Scientist: The target is a DUF7660 domain-containing protein from a Chitinophagaceae bacterium, possibly just one domain of it: MQFPDTNNINSRESFIEFIELLHADLNQNKEKWENSTLETFLETLAQYAKDIQGYYDYSTPGINADTPSWKVFADMLIGASVYE

The starting binder is a nanobody, numbered sequentially along its chain: EVQLQASGGGFVQPGGSLRLSCAASGYITGAIAMGWFRQAPGKEREFVSAIKTGKSDKTYYADSVKGRFTISRDNSKNTVYLQMNSLRAEDTATYYCAPKFWGYDYDDISTYNYWGQGTQVTVSS

The predicted pose of the binder on its target:
């Protein structure tokens, strides 16, 4: 199981736990990340942040990426690991 | 809203071939891959194949279809294809396509969203 259901990431504490899981996943599964260096990860994070509304529009209509939330931030970080 | 249409199914004898199409009505922003899944009567839906939608054309196949099926895409038509050769009775199923938006396990069904009707493939002796 790669990552938790981000619908449960709704507080600073749950976001911290998520970041710890994300870090552990990078350490254990680095070869599976398309963007495993700081340079590529940050570059892609910006690109995915531009495109993430497409994910919500397709998957969960009603979520607006322009409304900041712990879930949206977590989703952007997950997407940056593999987005091209 | 973007819609997906899976098509190309039919009846075929063992050893035959079919080509399935998954046509999107427009570009699916944020997708990292398109995948094919299938569901036989009385069984759970299972992974068949996936192709990345980014710069890379990397492809992924279930072991049961490797060497027989080929996934490809035509970005000008927003369409992904599944060329199915050397078909067997156990390939009989309804085939579904769906985009993937996150994660690196391309056979993980939980990372795909299903958006339409499947197409029936029947391989009969």
């Amino acid at each position: 199981m790669q990552f938790p259901d981000t619908n449960n990431i709704n507080s600073r504490e749950s976001f911290i736990e998520f970041i710890e899981l994300l870090h552990a996943d990078l350490n254990q599964n680095k070869e599976k990340w398309e963007n495993s260096t700081l340079e590529t990860f940050l570059e892609t994070l910006a690109q995915y942040a531009k495109d993430i509304q497409g994910y919500y529009d397709y998957s969960t209509p009603g979520i607006n990426a322009d409304t900041p939330s712990w879930k949206v931030f977590a989703d952007m970080l997950i997407g940056a690991s593999v987005y091209e | 809203e973007v819609q997906l249409q899976a098509s190309g199914g039919g009846f075929v004898q063992p050893g035959g071939s079919l080509r399935l199409s998954c046509a999107a009505s427009g570009y699916i922003t944020g997708a990292i891959a398109m995948g094919w899944f299938r569901q036989a009567p009385g069984k759970e839906r299972e992974f068949v194949s996936a192709i990345k939608t980014g710069k890379s054309d990397k492809t992924y196949y279930a072991d049961s279809v490797k060497g027989r099926f080929t996934i490809s895409r035509d970005n000008s038509k927003n369409t992904v294809y599944l060329q199915m050769n050397s078909l067997r009775a156990e390939d009989t199923a309804t085939y579904y396509c769906a985009p993937k938006f996150w994660g690196y396990d391309y056979d993980d069904i939980s990372t795909y969203n299903y958006w339409g009707q499947g197409t029936q493939v029947t391989v009969s002796s």

Where do the two meet?

Colleague: On several helices and nearby loops of the target. The binder's CDR1 lies against target D51, Y58, V82 and Y83, while CDR2 faces the acidic E34 and E84. CDR3 reaches both the target's aromatic Y55 and Y58 and a more polar patch around D25, N29, K32 and W33. All structures and binding changes here are computed, not measured in a laboratory.

Scientist: Call the best design so far the reference. What happens with I28->E, in CDR1?

Colleague: It is predicted to diminish binding. Binder I28 rests against target Y58, whereas the glutamate finds no steady partner. Binder W102 also leaves target Y55 and I78 for M1. A charged side chain is probably a poor substitute for a hydrophobic one beside that aromatic ring, and I28 stays.

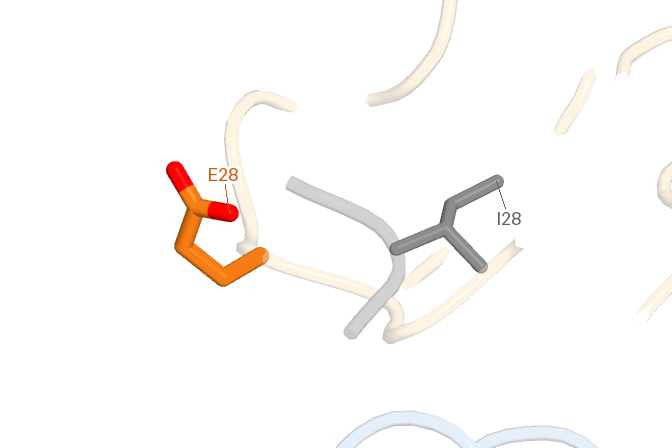
I28->E, with the old binder laid onto the new pose, the old side chain gray and the new one orange; target residues, blue in close-ups, are too distant to appear here. These views use one predicted model apiece and draw its polar contacts as dashes; the text counts only contacts that most of the models share.

Scientist: How does Y104->F fare, in CDR3?

Colleague: It scores below the reference. Binder Y104 nestles among target D25, N29, K32, W33 and V82, and hydrogen bonds to D25 and N29. Phenylalanine keeps that packing but has no hydroxyl to make the bonds. This suggests that the polar tip contributes something the ring alone cannot.

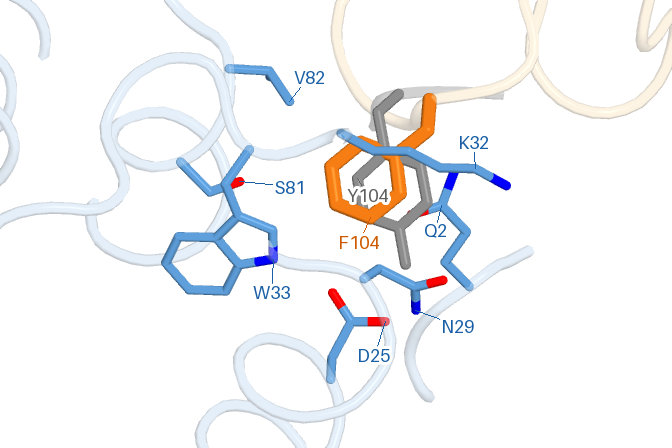
Y104->F among target D25, N29, K32, W33 and V82.

Scientist: And K52->Y, in CDR2?

Colleague: That scores far below the reference. Binder K52 forms salt bridges with target E34 and E84. With tyrosine, the binder cannot be placed reliably, so there are no new contacts to interpret. Losing a positive charge between acidic residues is a plausible cause.

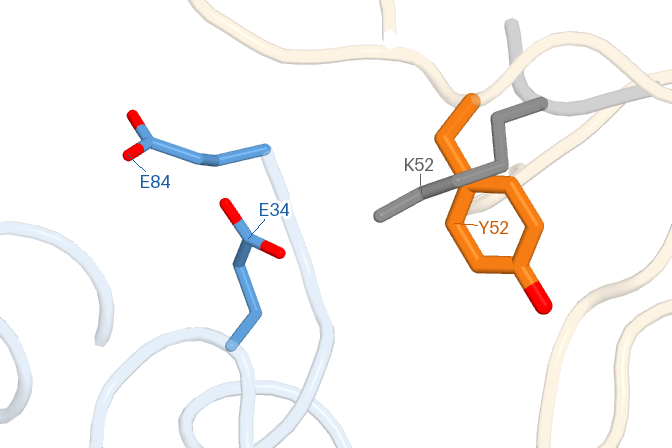
K52->Y with target E34 and E84.

Scientist: What about giving a CDR3 glycine a side chain, with G103->V?

Colleague: Predicted binding diminishes. Binder G103 only grazes target Q2 and V82, and valine is just as marginal against M1 and F3. Elsewhere, binder W102 gains a hydrogen bond to target Y48, and binder T29 a backbone bond with target Y55, while binder N113 loses target S59. These contacts don't clearly explain the decline.

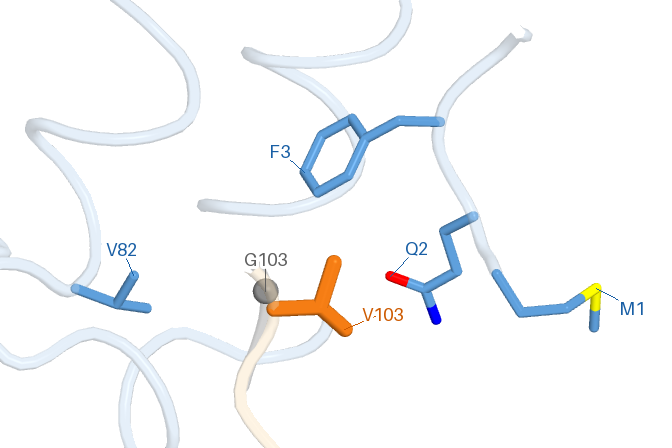
G103->V near target M1, Q2, F3 and V82.

Scientist: Suppose CDR3 takes an acid, with Y104->E.

Colleague: The design scores below the reference. Glutamate hydrogen bonds to target N29 and W33 and touches K32, but much of the tyrosine's packing disappears. It also brings a negative charge close to target D25, replacing a hydrogen bond with a likely repulsion.

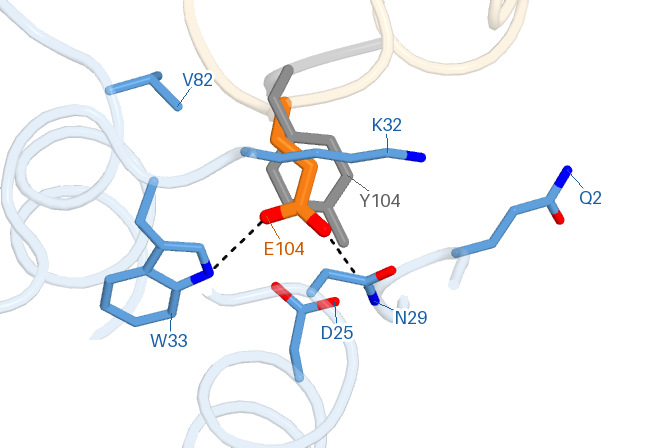
Y104->E beside target D25, N29, K32 and W33.

Scientist: How about an aliphatic residue there, Y104->L?

Colleague: This too is predicted to diminish binding. Leucine still lies against target N29, K32 and W33, but it loses D25 and V82, and its side chain cannot hydrogen bond. A new bond from binder D108 to target Q2 apparently doesn't compensate. The starting design remains the reference.

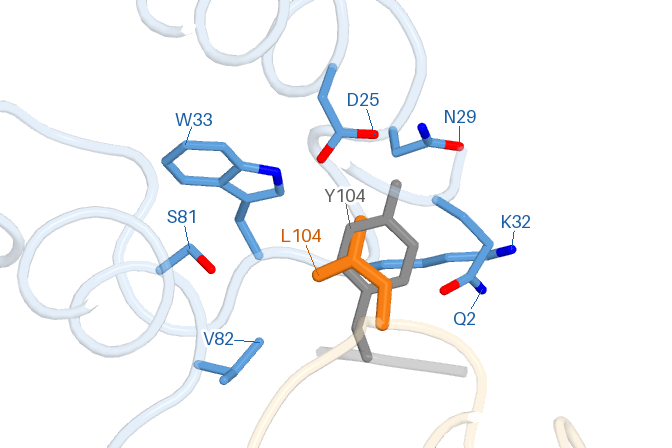
Y104->L with target D25, N29, K32, W33 and V82.

Scientist: What does K52->R do in CDR2?

Colleague: It is predicted to boost binding, and this design becomes the reference. Where lysine formed salt bridges with target E34 and E84, arginine lies against both, keeps the E84 bridge and hydrogen bonds to the backbone of target V82. Binder S56 gains a hydrogen bond to target E84, though binder P99 loses target Y58. Arginine's broad guanidinium group probably helps by preserving the charge while offering more ways to donate hydrogen bonds.

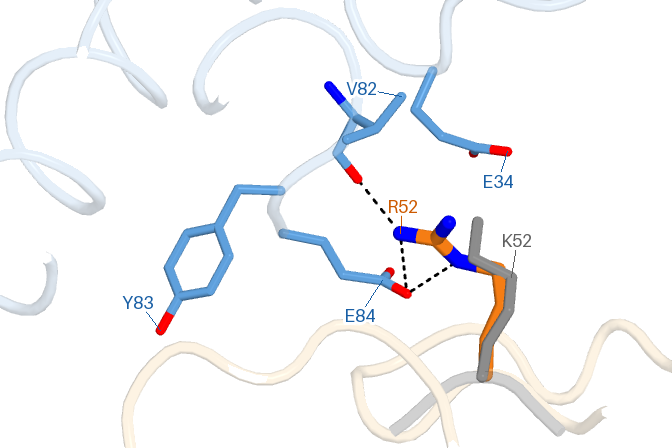
K52->R beside target E34, V82, Y83 and E84.

Scientist: With R52 carried forward, what comes of Y104->S in CDR3?

Colleague: It scores below the new reference. Of the tyrosine's contacts, serine retains only target K32. It has a hydroxyl, but its short side chain presumably cannot carry that group out to target D25 and N29.

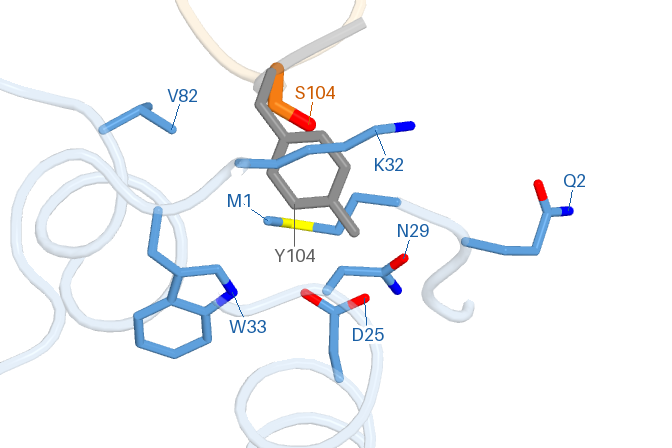
Y104->S with target D25, N29, K32, W33 and V82.

Scientist: And the step that removes a methyl group in CDR1, T29->S?

Colleague: That change is predicted to diminish binding. In the reference, binder T29 sits against target D51 and G54. Serine trades this packing for a hydrogen bond to the D51 backbone. The threonine's fit seems to be worth more than the added bond.

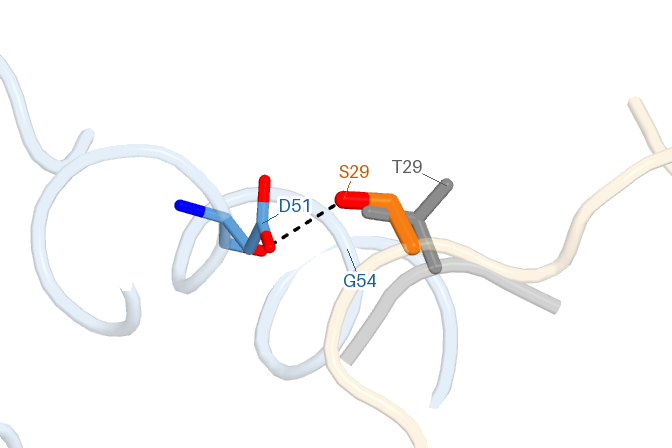
T29->S beside target D51 and G54.

Scientist: What if CDR3 gains a hydroxyl through F101->Y?

Colleague: The result scores below the reference. Either ring lies against target Y55 and Y58, and the variant even adds a hydrogen bond from the backbone of binder V2 to target Y58. The contacts leave this outcome unexplained, and F101 is kept.

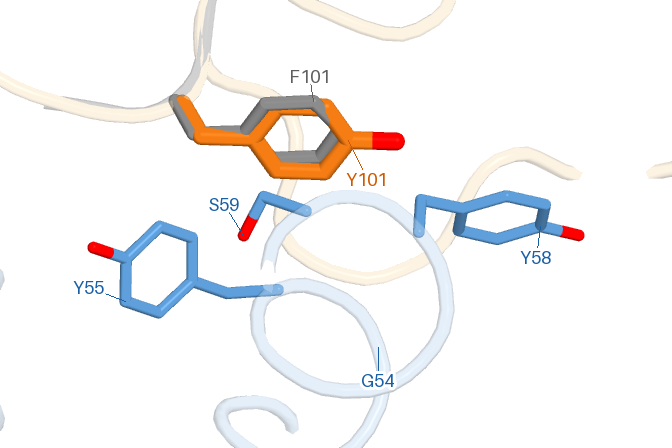
F101->Y near target G54, Y55, Y58 and S59.

Scientist: How does CDR1 take T29->P?

Colleague: Predicted binding diminishes. Proline keeps contact with target D51 but loses G54. Binder G30 gains a backbone hydrogen bond to target Y83, while binder W102 comes away from target Y55. Both serine and proline give up G54, so threonine's advantage may be that it covers both target residues.

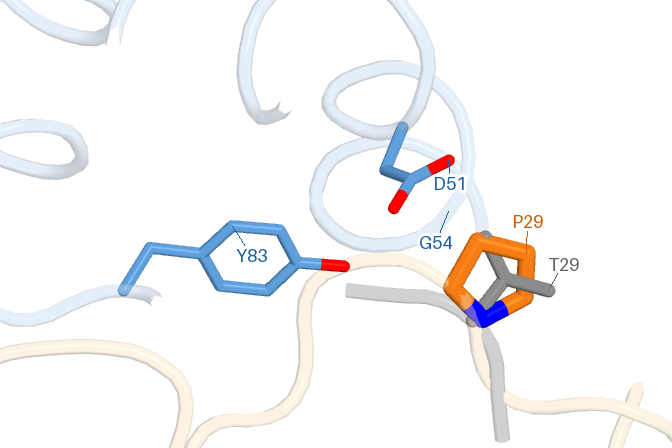
T29->P with target D51, G54 and Y83.

Scientist: What does G103->V do in CDR3 now that the binder carries R52?

Colleague: It scores far below the reference. The glycine only brushes target V82, whereas valine settles against F3. Other contacts appear too, including binder P99 and Y114 with target Y58, so the contacts don't account for the drop. Since valine fares poorly on both backgrounds, the loop may need glycine's small size or backbone freedom.

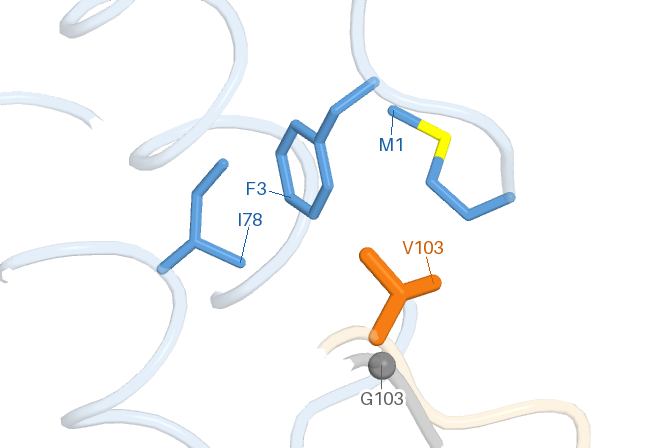
G103->V near target M1, F3 and I78.

Scientist: And R52->A, in CDR2?

Colleague: It is predicted to diminish binding greatly. Alanine still touches target E84, but the salt bridge, the contact with E34 and the bond to the V82 backbone all go. Binder K55 also loses its backbone bond to target E84, and CDR1 loses packing against target G54 and Y83. Together with the tyrosine result, this suggests that position 52 needs a long, positively charged side chain.

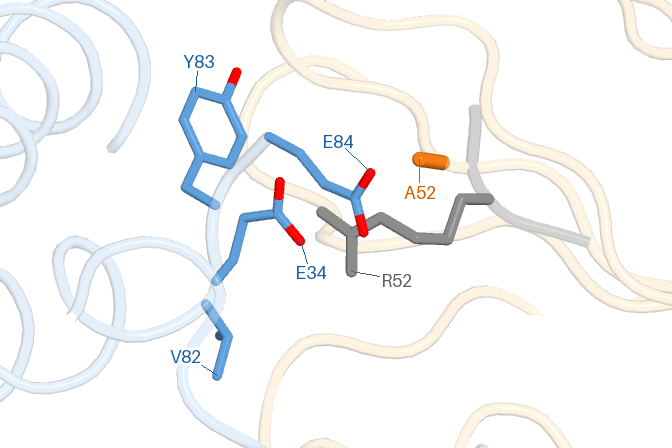
R52->A with target E34, V82, Y83 and E84.

Scientist: What about an amide in CDR3, Y104->N?

Colleague: That scores below the reference. Asparagine hydrogen bonds to target D25 and touches K32, but lacks the tyrosine's bond to N29 and its packing against W33 and V82. Each replacement at this position appears to supply only part of what tyrosine offers in reach, surface and hydrogen bonding.

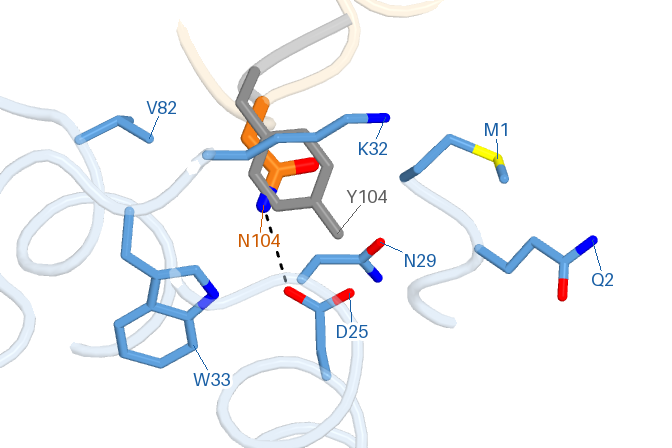
Y104->N among target D25, N29, K32, W33 and V82.

Scientist: How does G54->R turn out, in the binder's CDR2?

Colleague: It scores above the reference and is carried forward with R52. The glycine makes only glancing contact with target E84. Arginine reaches target D51 for a salt bridge, and both lies against and hydrogen bonds to target Y83. There are trades: binder R52 loses its bond to target V82, binder K58 loses a salt bridge with target E34, and binder K55 rearranges against target E84. The gain plausibly comes from reaching acidic and aromatic partners that glycine cannot.

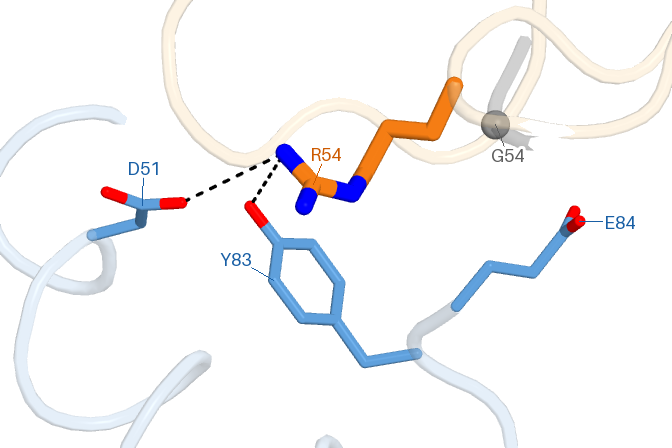
Binder G54->R beside target D51, Y83 and E84.

Scientist: What happens with W102->V, in CDR3?

Colleague: The change is predicted to boost binding, so it joins both arginines in the reference. Tryptophan contacts target Y55 and I78, and valine keeps only Y55. Meanwhile, binder R52 regains its bond to the target V82 backbone and its packing against E84, and the salt bridge with target E34 passes from binder R52 to K58. Binder D105 loses its bridge with target K32. The smaller side chain may let CDR2 settle more favorably, although the contacts at position 102 alone don't explain the gain.

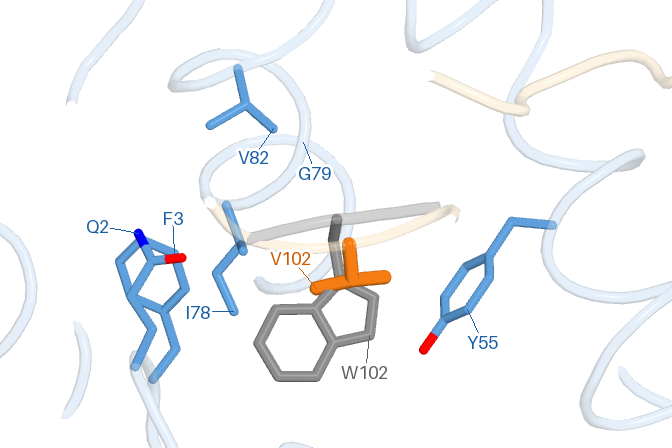
W102->V with target F3, Y55, I78 and V82.

Scientist: And Y114->H, at the end of CDR3?

Colleague: It scores about level with the reference, so Y114 stays. Both side chains lean on target Y58, which suggests that either ring can serve for this contact.

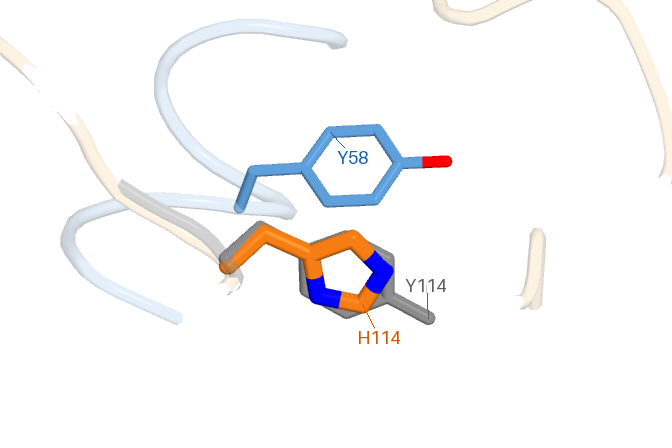
Y114->H beside target Y58.

Scientist: What does G30->A do in CDR1?

Colleague: Predicted binding is essentially unchanged, and the glycine stays. Binder G30 skims target Y48, D51 and Y83, while alanine sits against target D51, G54 and Y55. That closer packing brings no evident benefit.

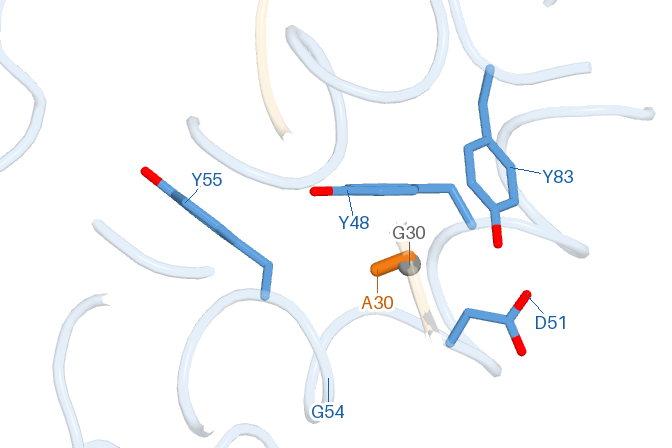
G30->A near target Y48, D51, G54, Y55 and Y83.

Scientist: Which design comes out best overall?

Colleague: The one with K52->R + G54->R + W102->V, which scores far above the start and has a confidently predicted interface. Its sequence is: EVQLQASGGGFVQPGGSLRLSCAASGYITGAIAMGWFRQAPGKEREFVSAIRTRKSDKTYYADSVKGRFTISRDNSKNTVYLQMNSLRAEDTATYYCAPKFVGYDYDDISTYNYWGQGTQVTVSS

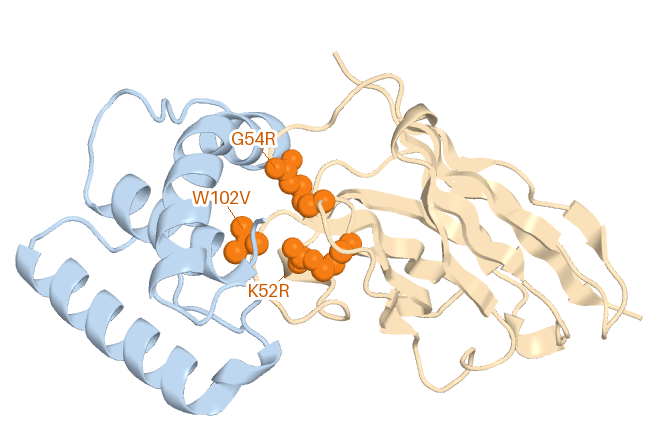
The whole final complex, with the target pale blue, the binder pale orange and the side chains from K52->R + G54->R + W102->V as orange spheres.

Scientist: So what does this target want from a binder?

Colleague: The predictions favor long, positive side chains in CDR2, facing the region around target E34 and E84. At binder position 52, arginine scores above lysine, while the neutral replacements tried are very costly. Arginine also suits position 54. In the final design it engages target Y83 and E84 without its earlier salt bridge to D51, so that bridge may not be essential. Binder K55, S56 and K58 complete this polar network.

Around target Y55 and Y58, the predictions favor hydrophobic side chains: binder I28, F101 and a compact V102 in place of tryptophan. Binder position 104 does best as tyrosine, whose ring packs into the patch by target K32 and W33 while its hydroxyl reaches D25 and N29. Threonine is preferred at position 29, against target D51 and G54. Histidine at 114 and alanine at 30 are tolerated.

The changes to avoid in the binder are glutamate at 28, an added hydroxyl at 101, valine in place of G103, loss of the charge at 52, and loss of either the ring or the hydroxyl at 104. Extra contacts alone are no guarantee of stronger predicted binding.